# Nanobody side chains and the surface of UPF0250 protein CMP96_02780

The target was UPF0250 protein CMP96_02780 from Gammaproteobacteria.

Target sequence: MQQPPTIEFPCEYPIKVIGIASTEFRQSVVRILKSFDERLSDQAIAVQPSAKGNYESIKVTLTATSESMLVKLFAELKTLPDLKMVL

Starting nanobody, numbered sequentially along the chain: QVQLVESGGGLVQAGGSLRLSCAASGFTVSITNMAWYRQAPGKEREWVAAIIVIVRTTKYADSVKGRFTISRDNAKNTVYLQMNSLKPEDTAVYYCYVLLRYDYWGQGTQVTVSA

Co-folded model of the target and the binder:
């Protein structure tokens, strides 16, 4: 009997947040990420602007404790008006 | 060793269709977010489509919404991009992408849409 693999928690979960570049957007994303992983430091968060600076990506690896944690995180990020994508 | 290999690109007339494949190894597609990007000549690489596993959804850039469909075959560890109603503006190199410990990109597959 074979079952498809599932995500096993806790795990290190890499995440990429893409949106319209602004200080407000970046600060909102960082605040949300830190509320889900209190051990995150600013040094662990990598920000990469686009070549023309119109959007940016914010990359981090979180310690994900459950599927529900990730679902809530994605839901909170989707409330941001400048959000384009979360991976 | 993580590897992404795109295939299925080619020359097609406007209005036509292509299906791109991204064969993945070194990780399990069924539990991993996957995306397609593209880069047209002289332009920056742009996001096109994504599968987001944990929330069981797909997302598309506005420019391709309704025309492109991202999907996967977990048994083959492969992600697809079905591209319909192709336009000359869709001409680009298409890249498969995954974020794990690092960003991983395939080598790309050229799509050329002639008028």
């Amino acid at each position: 009997m074979q079952q498809p693999p599932t995500i096993e928690f806790p795990c290190e979960y890499p995440i990429k947040v893409i949106g319209i570049a602004s200080t407000e957007f970046r600060q909102s994303v960082v605040r949300i990420l830190k509320s889900f992983d209190e051990r995150l430091s600013d040094q662990a968060i990598a920000v990469q602007p686009s070549a023309k600076g119109n959007y940016e990506s914010i990359k981090v690896t979180l310690t994900a404790t459950s599927e529900s944690m990730l679902v809530k995180l994605f839901a909170e990020l989707k409330t941001l008006p400048d959000l384009k994508m979360v991976l | 060793q993580v590897q992404l290999v795109e295939s299925g690109g080619g020359l097609v007339q406007a209005g036509g269709s292509l299906r791109l494949s991204c064969a993945a190894s070194g990780f399990t597609v069924s539990i991993t977010n996957m995306a397609w990007y593209r880069q047209a000549p002289g332009k920056e690489r742009e996001w096109v489509a994504a599968i987001i596993v944990i929330v069981r959804t797909t997302k598309y850039a506005d420019s391709v919404k309704g025309r492109f469909t991202i999907s996967r075959d977990n048994a083959k560890n492969t992600v697809y991009l079905q591209m319909n109603s192709l336009k000359p503006e869709d001409t680009a190199v298409y890249y498969c992408y995954v974020l794990l410990r690092y960003d991983y990109w395939g080598q790309g597959t050229q799509v050329t849409v002639s008028a």

Every structure and every effect on binding described here was computed by prediction, and none was measured.

## The target's Pro14 to Lys16 strand and Met85

The binder swap Leu99Ile left the modelled interface about as good as before, so the starting design remained the incumbent. In CDR3, Leu99 had rested against target Pro14, Ile15, Lys16 and Lys59, whereas isoleucine reached only the lysines. Elsewhere, binder Tyr37 lost its hydrogen bond to target Lys16, and binder Glu44 met target Lys52. A differently branched hydrophobic side chain was apparently tolerable here.

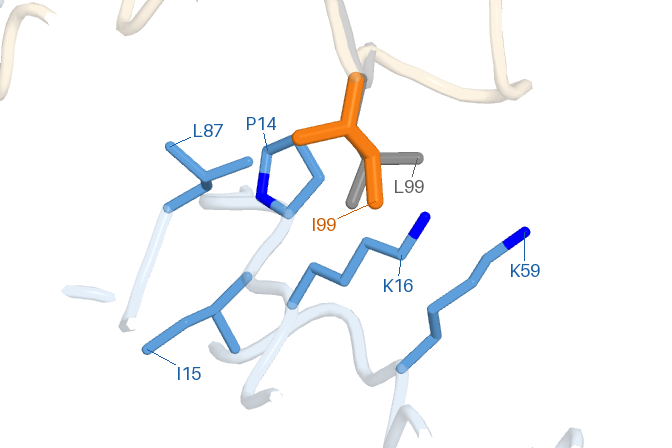
Leu99Ile beside target Pro14, Ile15, Lys16 and Lys59, with the old side chain gray, the new one orange and target residues blue. Each close-up shows one of several predicted models, with close polar atoms joined by dashes; the description keeps to bonds found in a majority of the models.

Ala50Phe was expected to reduce affinity and was dropped. This CDR2 alanine had sat against target Met85, and with phenylalanine the complex could not be predicted with confidence. Methionine usually welcomes aromatic neighbors, so the likelier trouble was a lack of room for the ring.

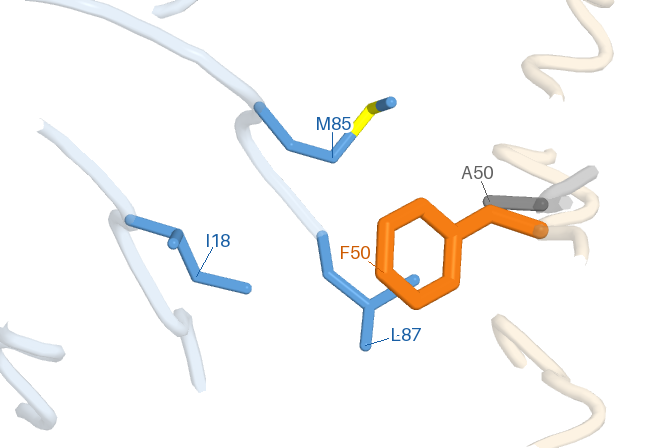
Ala50Phe near target Ile18, Met85 and Leu87.

With Ala50Phe/Val55Pro/Leu99Gly, the modelled interface deteriorated sharply, and no reliable binding arrangement emerged. Besides repeating the unfavorable phenylalanine, this mutant put a backbone-restricting proline where valine had touched target Val71 and Phe74, and removed the side chain covering the Pro14 to Lys16 strand. Either addition could have deepened the loss.

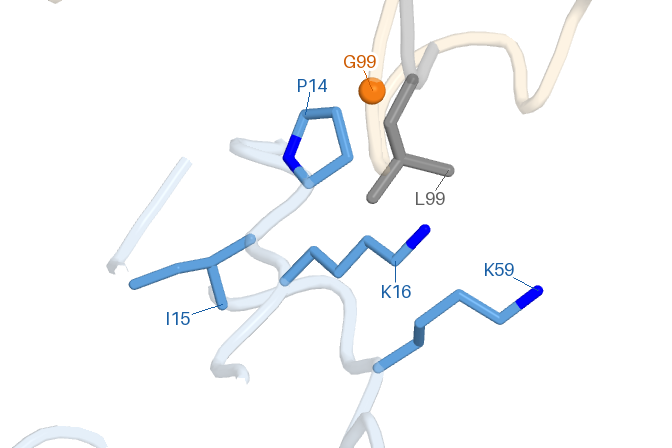
Leu99Gly, with the mutant laid onto the earlier design's pose, beside target Pro14, Ile15, Lys16 and Lys59.

Ser30Asn/Ala35Val/Ala50Gly made no appreciable difference to predicted affinity, and the incumbent stayed. In CDR1, Asn30 grazed target Pro4 as well as the Pro5 that serine had brushed, and Val35 kept alanine's contact with target Leu87. Gly50 no longer reached target Met85.

Binder Asn33 and Tyr37 lost their hydrogen bonds to target Tyr13 and Lys16. Meanwhile binder Glu44 gained one to the backbone of target Lys52, and binder Ile52 met Leu87. These gains and losses may have cancelled out.

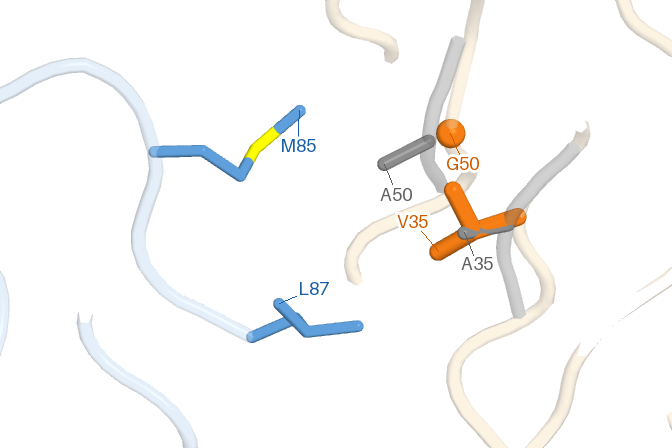
Ala35Val and Ala50Gly beside target Met85 and Leu87.

## Around target Tyr13, Phe74 and Pro14

Asn33Glu was expected to reduce affinity greatly. The CDR1 asparagine had hydrogen-bonded to target Tyr13 and leaned on Leu87, while the glutamate mutant had no dependable pose. Since the previous mutant had managed without that hydrogen bond, the more plausible cost was forcing a longer, charged side chain into hydrophobic surroundings.

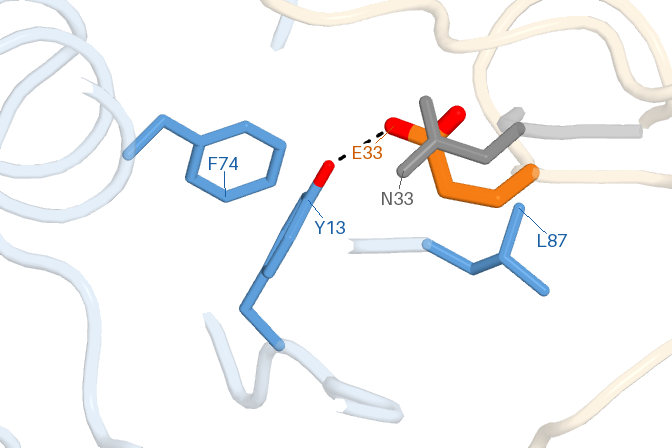
Asn33Glu among target Tyr13, Phe74 and Leu87.

The modelled interface deteriorated with Ile54Leu. At the tip of CDR2, Ile54 had nestled against Glu67, Leu70 and Phe74 on the target's helix, and leucine left the docking uncertain. The two side chains match in size and greasiness, so this site probably depended on shape, with isoleucine's branch near the backbone fitting better.

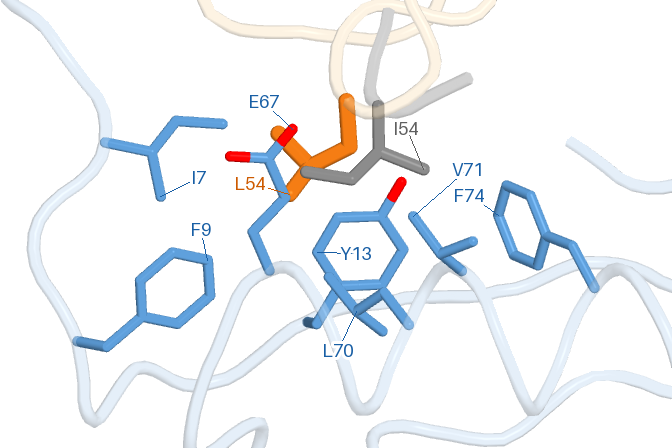
Ile54Leu among target Ile7, Tyr13, Glu67, Leu70, Val71 and Phe74.

Leu100Glu brought a large drop in expected affinity, with no trustworthy complex predicted. The CDR3 leucine had only skimmed target Pro14, so its contacts did not explain the size of the effect. It may have supported the loop's shape, or the new charge may have been poorly accommodated.

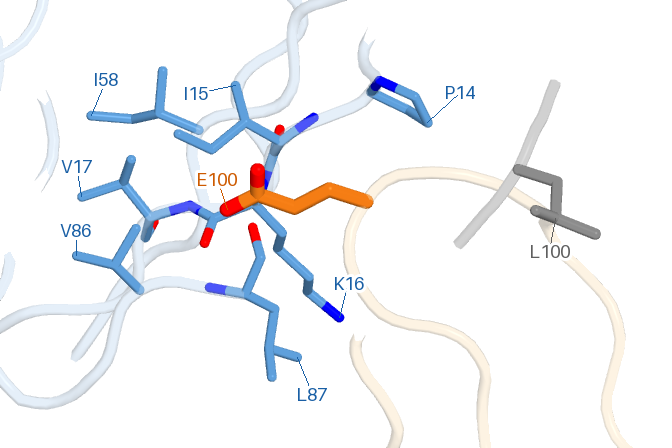
Leu100Glu, with the mutant laid onto the earlier design's pose, near target Pro14, Ile15, Lys16, Val86 and Leu87.

## CDR2 along target Lys78, Met85 and Phe74

Swapping the binder's Lys59Arg left expected affinity essentially unchanged and was not kept. Both side chains lay against target Met85 and close to the positive charge of target Lys78. Arginine thus preserved both the packing and the possible repulsion, consistent with the neutral outcome.

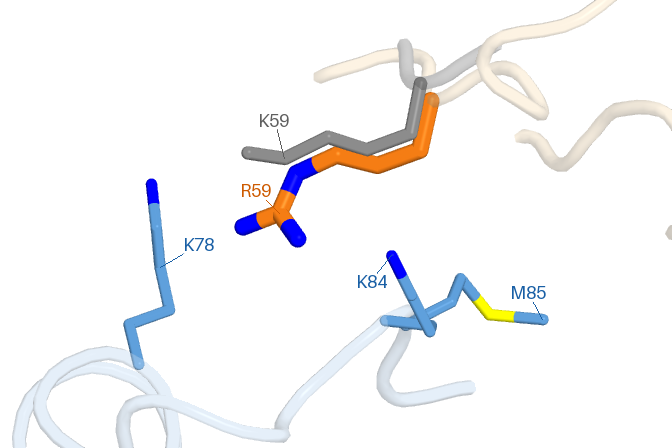
Binder Lys59Arg near target Lys78, Lys84 and Met85.

Ile52Ala made the modelled interface deteriorate. Isoleucine had contacted target Phe74, and with alanine the nanobody could not be placed confidently. Trimming the side chain to a methyl group presumably removed hydrophobic bulk that filled the interface or braced CDR2.

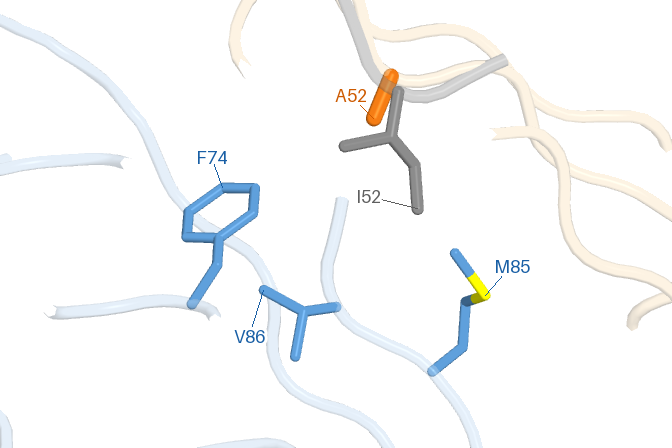
Ile52Ala near target Phe74, Met85 and Val86.

## CDR3 and CDR1 at the target's N-terminal stretch

Leu99Phe was expected to enhance affinity, and this mutant became the incumbent. Phenylalanine touched the same target residues as leucine: Pro14, Ile15, Lys16 and Lys59. Its broad ring may have covered the strand and the hydrocarbon stems of the lysines more fully.

Binder Asp103 also gained a salt bridge to target Lys16, and binder Glu44 settled against target Lys52. The hydrogen bonds from binder Asn33 and Tyr37 disappeared, again suggesting that they were dispensable.

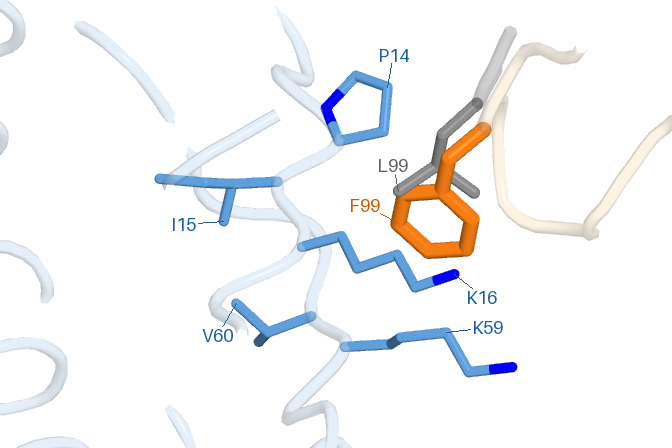
Leu99Phe against target Pro14, Ile15, Lys16 and Lys59.

With Thr28Phe, the modelled interface held about level, and the Phe99 incumbent stayed. Threonine and phenylalanine both rested on target Pro5. Aromatic rings often stack well on proline, but the extra surface at this CDR1 position offered no clear benefit by itself.

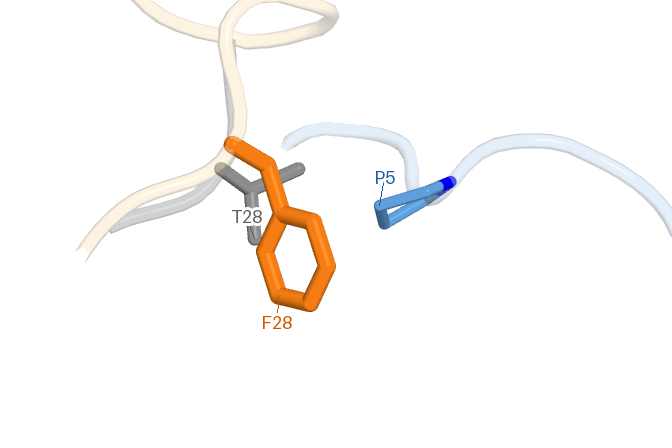
Thr28Phe beside target Pro5.

Ile31Lys/Asn33Ser/Phe99Asn was expected to reduce affinity severely and gave no convincing complex. Ile31 had lain against target Thr6 and Ile7, Asn33 against Leu87, and Phe99 across the Pro14 to Lys16 strand. The mutant introduced a charge at the first site, shortened the second and replaced the ring at the third with a small polar group. Lost packing was a reasonable explanation, though no single swap could be blamed.

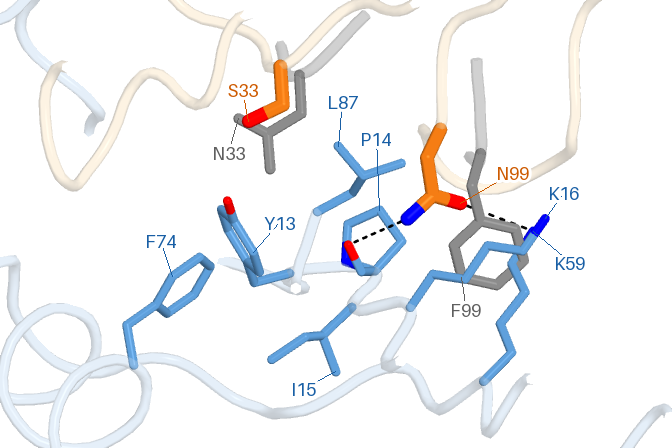
Phe99Asn and Asn33Ser near target Tyr13, Pro14, Lys16, Lys59, Phe74 and Leu87.

The modelled interface deteriorated badly with Thr32Asn, to the point that the pose was no longer reliable. Thr32 had made no persistent contact with the target, so contacts offered no explanation. One possibility is that it shaped CDR1 and positioned its neighbors Ile31 and Asn33, which did touch the target.

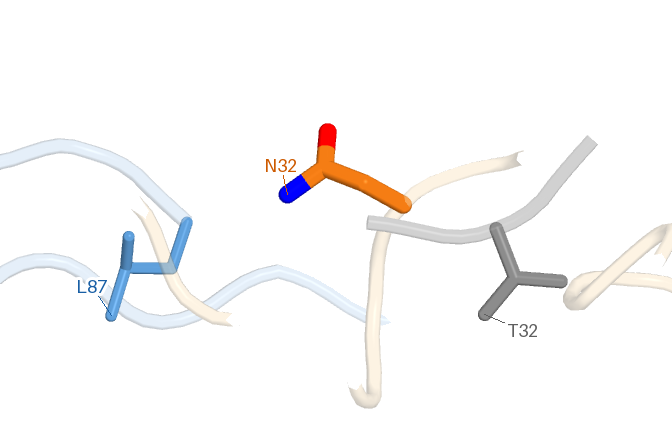
Thr32Asn with target Leu87.

## The target's helix and C-terminal strand

Thr28Phe/Ile52Leu/Tyr102Asp improved the modelled interface, and all three swaps passed into the new incumbent. Phe28 stayed on target Pro5. Leu52 gave up isoleucine's contact with target Phe74 and only brushed Val86 and Leu87, while neither tyrosine nor aspartate at CDR3 position 102 consistently touched the target. Binder Ile54 gained a contact with target Ile7.

Thr28Phe had been neutral alone, which pointed toward the other swaps or the combination, without settling the credit. Leucine, unlike the earlier alanine, preserved bulk at position 52, which may have mattered more than touching Phe74.

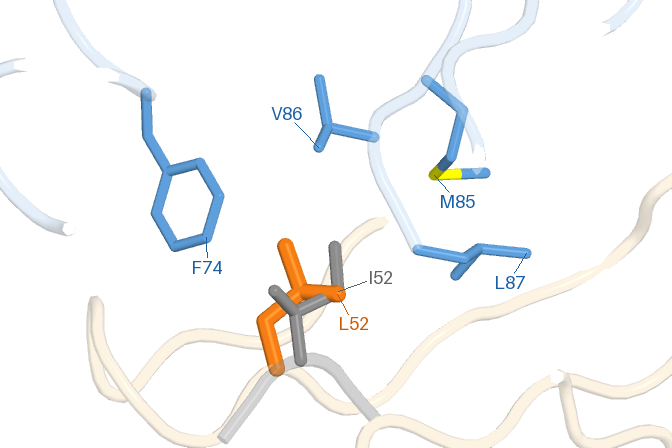
Ile52Leu near target Phe74, Met85, Val86 and Leu87.

Ile54Asn was expected to reduce affinity drastically. Isoleucine by then contacted target Ile7, Glu67, Leu70 and Phe74, and the asparagine mutant found no credible docking. An amide in this mostly nonpolar site would probably shed water without finding enough hydrogen-bond partners. Taken with the leucine result, this suggested that both hydrophobicity and shape counted.

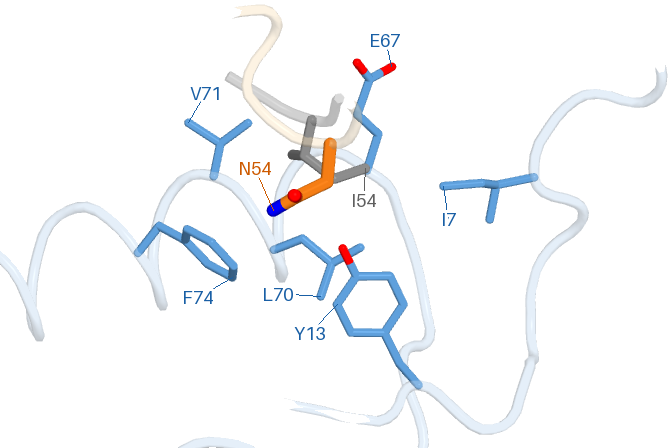
Ile54Asn among target Ile7, Tyr13, Glu67, Leu70, Val71 and Phe74.

Tyr97Asp caused a steep deterioration of the modelled interface and left the binding mode unresolved. At the base of CDR3, tyrosine had hydrogen-bonded to target Lys16 and packed against both that lysine and Leu87. Aspartate might seem a natural partner for lysine, but it was probably too short to stand in for tyrosine, and it had no ring to cover the leucine.

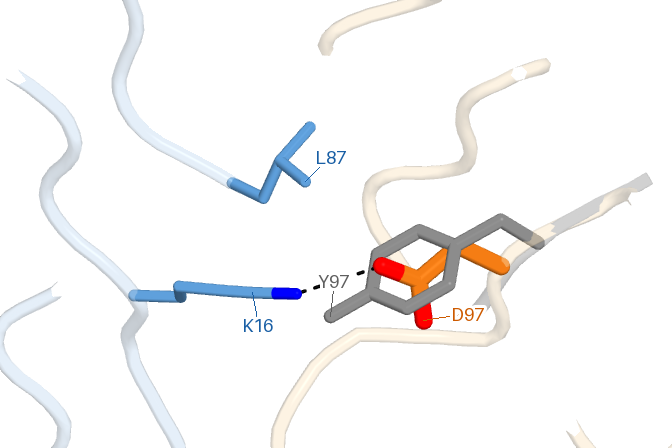
Tyr97Asp beside target Lys16 and Leu87.

With Ala50Glu, expected affinity fell a long way. Glutamate still touched target Met85, as alanine had, but binder Ile54 lost its contact with target Phe74. A larger, charged side chain may have nudged CDR2 away from the helix. That reading fitted the other swaps here, since phenylalanine was unfavorable and glycine was tolerated within a combined mutant.

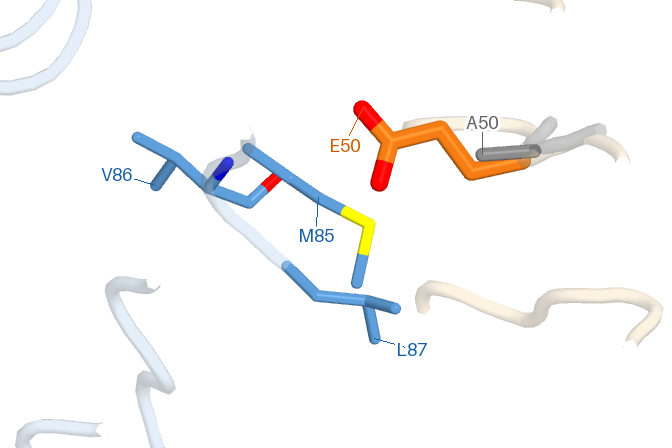
Ala50Glu beside target Met85, Val86 and Leu87.

Val55Leu was expected to enhance affinity and was kept. Like valine in the incumbent, leucine lay against target Phe74. Binder Ile54 now also reached target Tyr13 and binder Arg101 met target Thr61, while Ala50 came away from Met85. The longer hydrophobic side chain may have allowed a slightly different, more favorable seating of the nanobody.

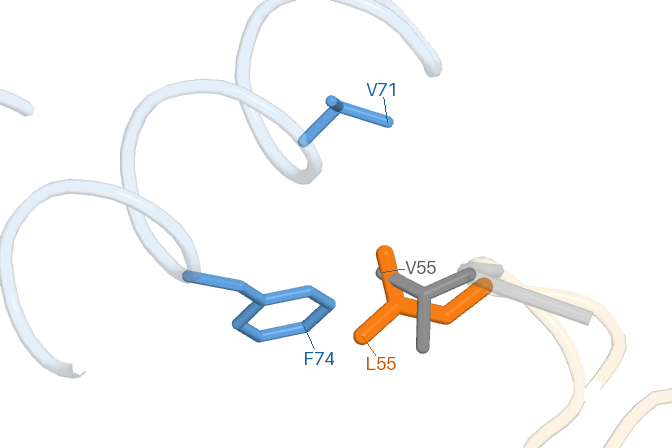
Val55Leu beside target Val71 and Phe74.

## What this target wants from a binder

The best design carried Thr28Phe/Ile52Leu/Val55Leu/Leu99Phe/Tyr102Asp. Its modelled interface was confidently predicted and greatly improved over the starting one.

Final nanobody sequence: QVQLVESGGGLVQAGGSLRLSCAASGFFVSITNMAWYRQAPGKEREWVAAILVILRTTKYADSVKGRFTISRDNAKNTVYLQMNSLKPEDTAVYYCYVFLRDDYWGQGTQVTVSA

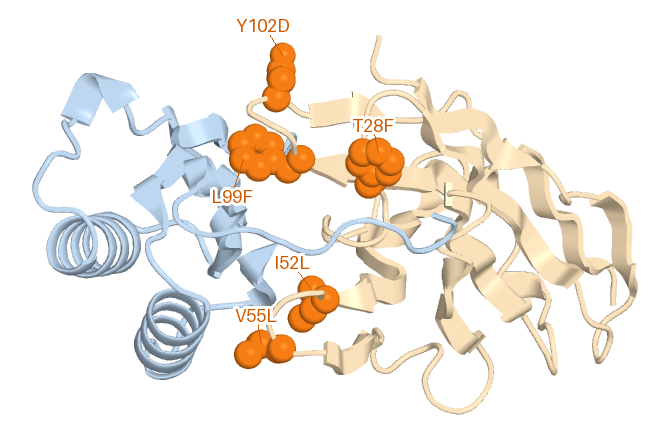
The whole final complex, with the target pale blue, the binder pale orange and side chains that differ from the start shown as orange spheres.

On the target's helix, the predictions favored well-shaped hydrophobic side chains. Binder position 54 did best as isoleucine, among target Ile7, Tyr13, Glu67, Leu70 and Phe74. Position 55 preferred leucine against Phe74, and position 52 appeared to need aliphatic bulk. Binder Arg56 added a salt bridge to target Glu67, though its value was not tested.

On the target's strands, they favored aromatics: binder Phe99 over the Pro14 to Lys16 stretch, and Tyr97 spanning Lys16 and Leu87. Binder Asp103 complemented these with salt bridges to target Lys16 and Lys59. Position 50, near target Met85, did best when small, and the neutral Asn33 suited Leu87. Binder Phe28, Ser30 and Ile31 lined the target's Pro4 to Ile7 segment, although the ring at 28 brought no gain alone.

The predictions disfavored acidic side chains at binder positions 33, 50, 97 and 100, a large ring at 50, alanine at 52, and either leucine or asparagine at 54. They also favored leaving Thr32 and Leu100 in place, even though these made little or no direct contact with the target.